Comparing minibinder variants against bacterial sigma-70

The target is the bacterial RNA polymerase subunit sigma-70.

Target sequence: MARKTEIKKDLKNQLERNGVYGSHYLDLINDYMSLWEIKNRLIKDIKTRGVSVEWNNGGGQKGFKKNDSIAELNKTNAQMLKILNELGLKANSSGSGDDDDEEM

Starting binder: DNKELVEINRLQSALIVELARVSDSPHMEADLKVAKKHFAYIQGKAAKKIKAWSHIGLFSDHINSNLDYIDFIVKKLEEKVEAQKAAAHN

Predicted starting complex, target first:
Amino acid sequence: MARKTEIKKDLKNQLERNGVYGSHYLDLINDYMSLWEIKNRLIKDIKTRGVSVEWNNGGGQKGFKKNDSIAELNKTNAQMLKILNELGLKANSSGSGDDDDEEM
Amino acid sequence: DNKELVEINRLQSALIVELARVSDSPHMEADLKVAKKHFAYIQGKAAKKIKAWSHIGLFSDHINSNLDYIDFIVKKLEEKVEAQKAAAHN
């Protein structure tokens, strides 16, 4: 599992190499790292309890339900992607010169 | 434009939900085979784009993290299927 500090340093370094600066981008990096911590906790829960968990309501009913952490993980991944897109779009707009849409 | 990243992320999210259904399926082995085909498709799609994103490692790290997590779940379900088959052959 990658260390938070190393990921944050790599994020800052990639943005600086692409000419992207400012408090807005630092805030986005910090938000991404907070979501990264949340993602890791959700993944740990799913690895521990599985994708389907046993439940028992107070009426003696038993069954299995989808681990609630799956829905939260999907929401967290979506939010992290939105941040990566914002960082990526700004980096590409700063004239990195490499545009993925051109396709090989 | 990151349309391919968005699509890969959407596919990964859908596969995670599918794997939860496979875990509860009365046809777990057959459904797992289908889910593994979906996983292979996503892996191939991601491999093409991870190479293209090598200079912007944030995107590849995001996609690889999800692929590693999905791989763990698939392996756990494979173990469950094999255990059920071993019990059936006794």

All structures and binding effects here are computed predictions, untested in the lab.

Should N9W be avoided? Prediction: Yes, binding drops, so the starting design remains the running best. The binder's Asn9, in helix 1, rests against target Leu81. With tryptophan there, the binder has no reliable modeled placement, perhaps because the large ring does not fit.

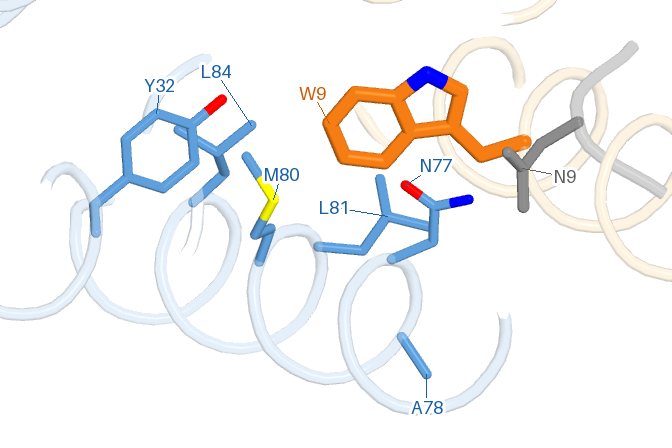
N9W near target Asn77, Leu81 and Leu84, with the old side chain gray, the new one orange and target residues blue. Only one of the repeated predictions is pictured each time, with dashes for its possible hydrogen bonds; the text follows the consensus of the predictions, so the two can differ.

Is A20Y bad news for binding? Prediction: Yes, binding suffers. The binder's Ala20, also in helix 1, sits against target Lys66. Tyrosine leaves the docking uncertain, suggesting little room for an aromatic ring, and alanine stays.

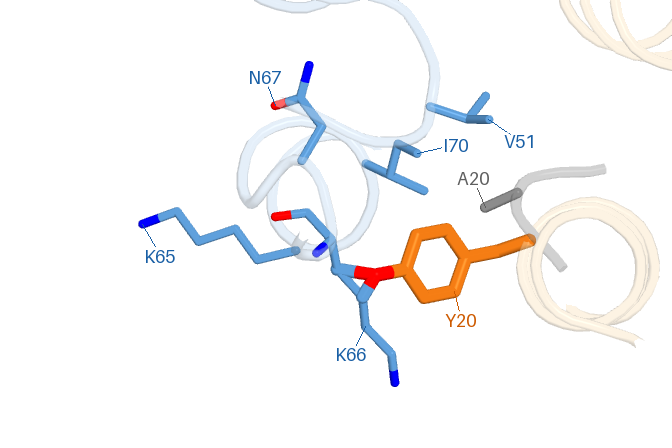
A20Y with target Val51, Lys66 and Ile70.

Would you keep the Y69L variant or drop it? Prediction: Keep it; binding improves greatly, making this the running best. In binder helix 3, Tyr69 lies against target Ile43, Ile46 and Leu73. Leucine holds on to the isoleucines and trades target Leu73 for Lys47.

The binder also shifts. Its Asn2 gains hydrogen bonds to the backbone of target Leu89 and Ala91, and its Ser13 backbone bonds to target Asn74, while its Val6 and His62 leave target Leu81 and Leu84, respectively. A smaller nonpolar side chain may let the helices settle together more comfortably.

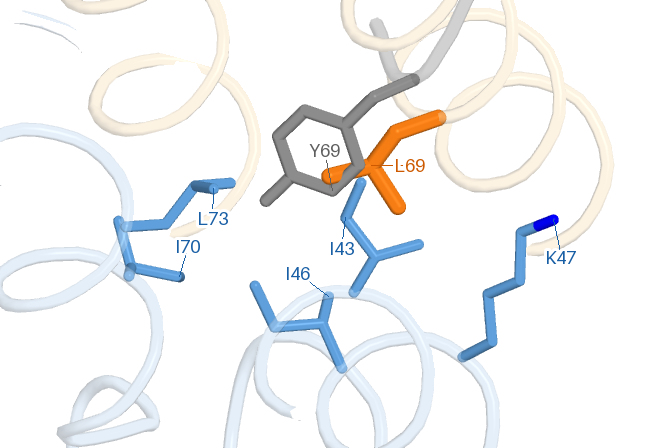
Y69L with target Ile43, Ile46, Lys47 and Leu73.

Is it true that W53N would impair recognition of the target? Prediction: Not true; recognition stays steady, and the running best is unchanged. The binder's loop residue Trp53 touches target Ala91, and asparagine reaches Asn92 as well. Binder Phe59 leaves target Lys90 and Ala91 for Leu81, which binder Leu5 releases, so gains and losses may cancel.

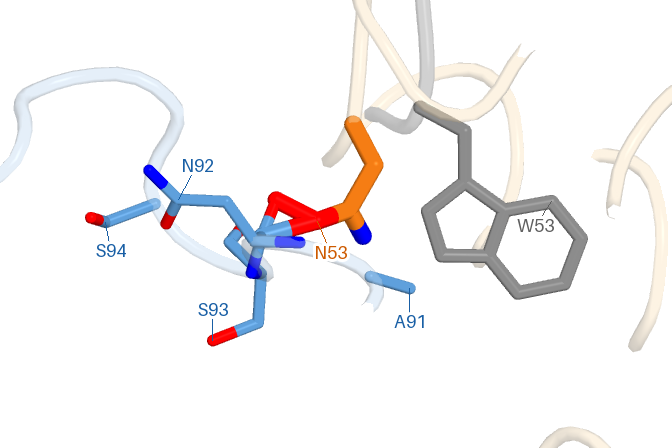
W53N with target Ala91, Asn92 and Ser94.

Do W53N, H62E and F72D together give better affinity than the running best has? Prediction: No, far poorer affinity, and the set is dropped. Beforehand, binder Trp53 touches target Ala91, binder Phe72 leans on target Lys47, and binder His62 meets target Asn77 and Leu81 while its backbone bonds to target Lys39. Afterward, no dependable arrangement emerges. Since W53N alone is neutral, partly burying new negative charges is a plausible cause, though neither acid is tested separately.

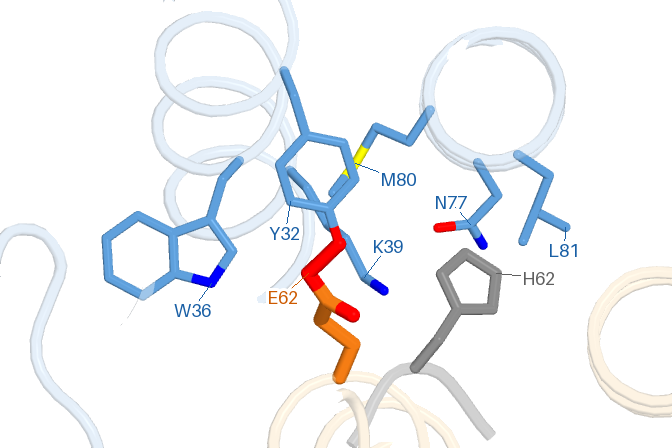
H62E with target Lys39, Asn77 and Leu81.

Should S13Q be avoided? Prediction: Not necessarily; it is neutral, and serine stays. In binder helix 1, Ser13 hydrogen bonds to target Asn74 through both side chain and backbone. Glutamine touches that residue without those bonds, and binder Asn2 loses its bond to target Ala91. These bonds appear dispensable here.

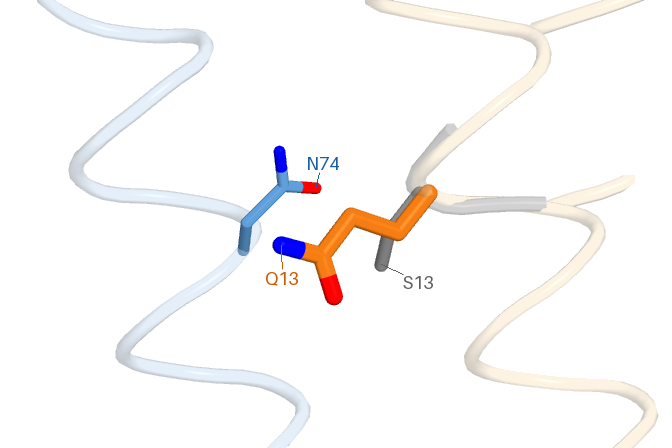
S13Q beside target Asn74.

Is D1V bad news for binding? Prediction: Yes, binding weakens, so aspartate stays. At the binder's tip, Asp1 only grazes target Ala91. Valine settles against target Asn85, and binder Asn2 gains packing with target Ala91. These contacts do not explain the decline.

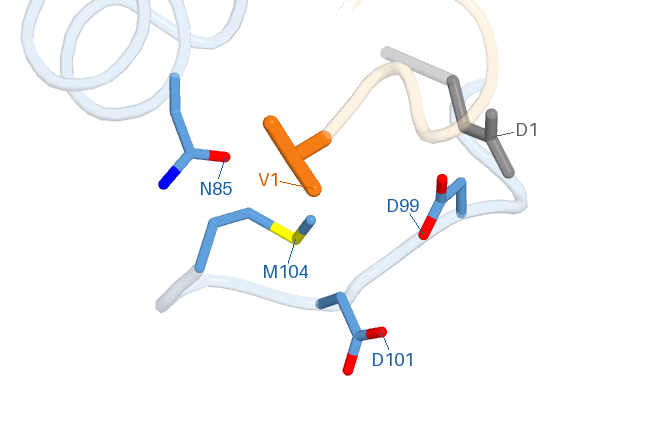
D1V near target Asn85, Asp99 and Met104, with the old binder laid onto the new pose.

Would you keep or drop a variant with K49F, W53N and G57L? Prediction: Keep it; binding improves, and all three join the running best. The binder's Lys49 in helix 2 and Gly57 in helix 3 have no lasting target contacts. Its new Phe49 meets target Ala91, while its Leu57 lies against target Ala2, Glu6, Ile7 and Asp10 and makes a backbone hydrogen bond to the last. Binder Asn53 retains target Ala91 and adds packing and a hydrogen bond at Asn92.

Elsewhere, binder Glu4 and Ala52 gain hydrogen bonds to target Ser94 and Asn92, respectively, while binder Ser13 loses its backbone bond to target Asn74 and binder Ile73 leaves target Ile46. Putting idle positions to work probably helps, but no single substitution can take the credit.

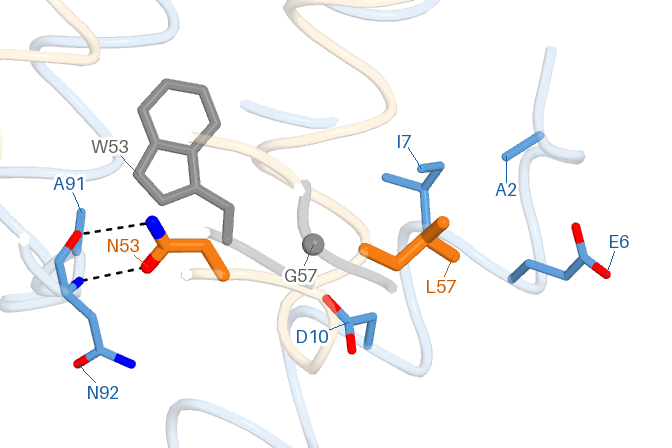
W53N and G57L with target Ile7, Asp10, Ala91 and Asn92.

Is it true that R21E would impair recognition? Prediction: Not true; recognition holds level, and arginine stays. In binder helix 1, Arg21 has no consistent partner, whereas glutamate forms a salt bridge with target Lys66. Surface charge pairs often gain little over contact with water, which may apply here.

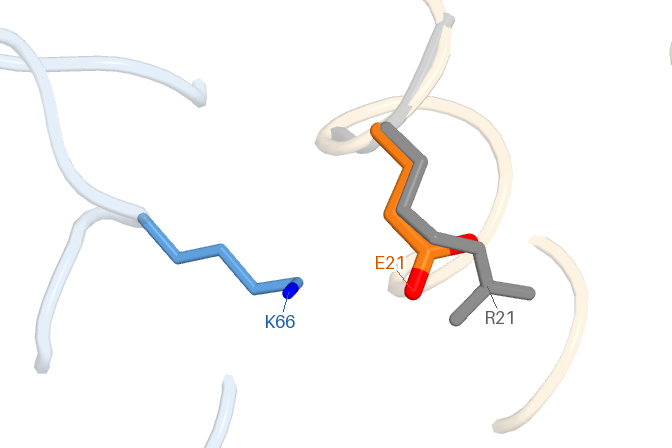
R21E beside target Lys66.

Do F59S, D61F and H62L together improve affinity over the running best? Prediction: No, affinity is poorer, and these helix 3 substitutions are dropped. Binder Phe59 nestles among target Leu84, Leu89, Lys90 and Ala91, while serine merely brushes Leu84. D61F keeps contact with target Ile7 and Trp36 but gives up hydrogen bonds to Trp36 and the Ala2 backbone. H62L adds packing against target Met80 and Leu84. The lost ring and polar bonds may outweigh that gain, though the effects cannot be separated.

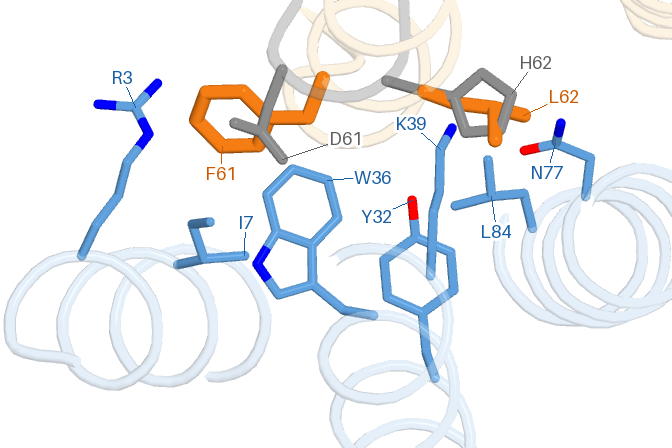
H62L and D61F with target Ile7, Trp36, Asn77 and Leu84.

Should Q84E be avoided? Prediction: Not necessarily; binding is about the same, and glutamine stays. Neither side chain engages the target from this spot late in binder helix 3, which likely explains the indifference.

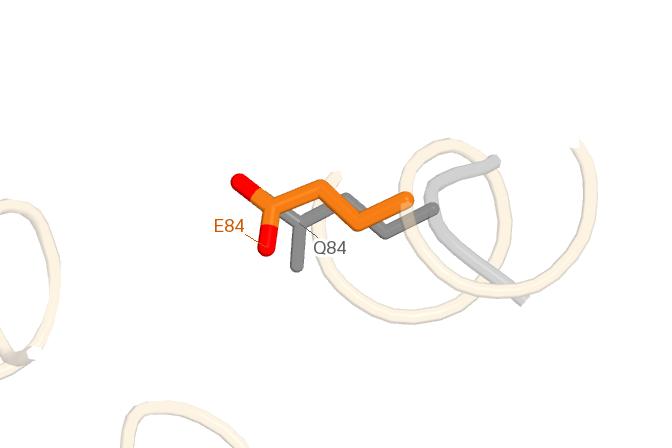
Q84E, with no target residue close enough to draw.

Is S65E bad news for binding? Prediction: No, it is neutral news, and the running best stands. In binder helix 3, Ser65 hydrogen bonds to target Lys39. Despite its complementary charge, glutamate only skims that lysine and target Ile43. Binder Leu58 also loses its packing against target Asp10.

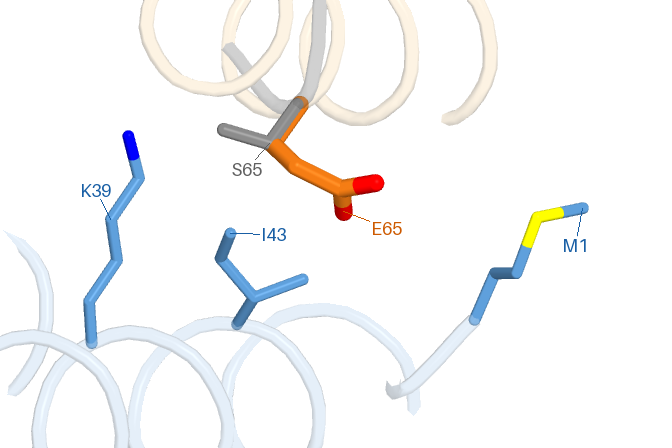
S65E with target Met1, Lys39 and Ile43.

Would you keep or drop S65T? Prediction: Either way; binding hardly shifts, so serine stays. Threonine rests against target Lys39 without serine's hydrogen bond. Together with S65E, this suggests that the bond contributes little.

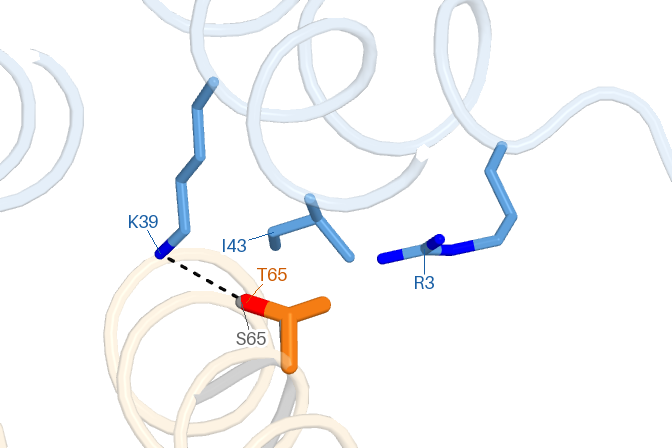
S65T with target Arg3, Lys39 and Ile43.

Is it true that combining N2I, H55T and H62S would impair recognition? Prediction: Not true; recognition is about equal, and the set is not carried forward. N2I exchanges hydrogen bonds to the backbone of target Leu89 and Ala91 for packing against Leu84, Asn85 and Leu89. H55T, in a binder loop, loses a backbone bond to target Gln14. H62S keeps its backbone bond to target Lys39 but lets go of Asn77 and Leu81. New contacts, including binder Val6 against target Leu81, may offset the losses.

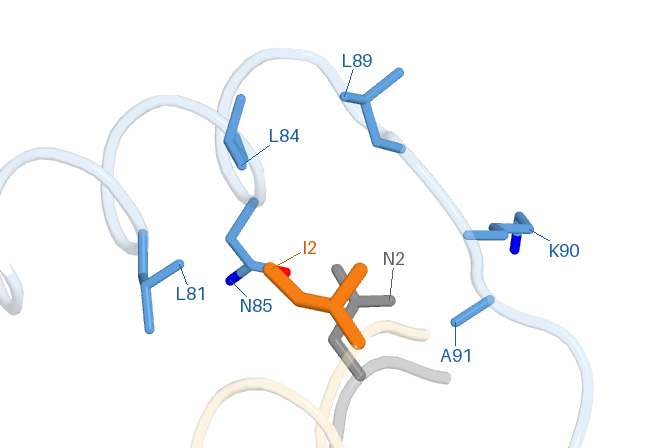
N2I with target Leu84, Asn85, Leu89 and Lys90.

Does S13Y give better affinity than the running best has? Prediction: No, about equal affinity, so serine stays. Tyrosine gives up the hydrogen bond to target Asn74 but still touches it and reaches Ile70. As with S13Q, the position seems to accept a larger side chain without rewarding it.

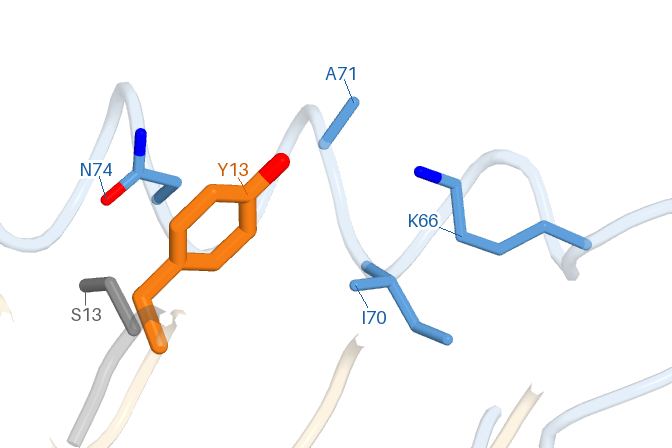
S13Y with target Ile70 and Asn74.

Should L58A be avoided? Prediction: No, it boosts binding and becomes the running best. In binder helix 3, Leu58 contacts target Ile7, Asp10, Leu11 and Tyr32, with a backbone bond to Asp10. Alanine keeps only target Tyr32 and adds Leu84, while binder Ile56 gains target Leu89. Trimming the side chain may relieve crowding and let its neighbors fit better.

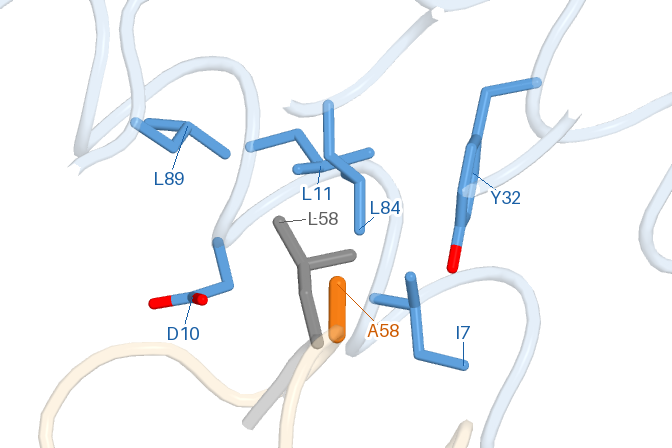
L58A with target Leu11, Tyr32, Leu84 and Leu89.

The best design overall carries K49F, W53N, G57L, L58A and Y69L. It is predicted to bind far better than the start, with a confidently modeled interface.

Final binder: DNKELVEINRLQSALIVELARVSDSPHMEADLKVAKKHFAYIQGKAAKFIKANSHILAFSDHINSNLDLIDFIVKKLEEKVEAQKAAAHN

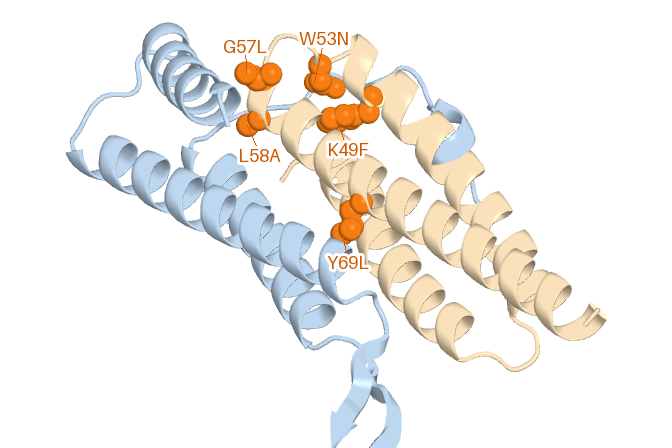
The final complex, with the target pale blue, the binder pale orange and side chains that differ from the start as orange spheres.

So what does this target want? The predictions favor nonpolar side chains of well-matched size along binder helix 3: above all leucine at 69, against target Ile43 and Ile46, and also alanine at 58, beside target Tyr32 and Leu84. They favor binder Phe49, Asn53 and Leu57 as a group, reaching the target's Ala91 loop and the helix around its Ile7. The binder's aromatic Phe59 and Phe72 and hydrogen-bonding Asp61 look worth keeping, though that evidence comes only from combined substitutions.

Binder positions 13, 21, 65 and 84 tolerate the alternatives tried, and an added salt bridge or extra contact does not guarantee better predicted binding. The predictions argue against bulky aromatics in place of binder Asn9 and Ala20, valine at position 1, and acids introduced together at 62 and 72.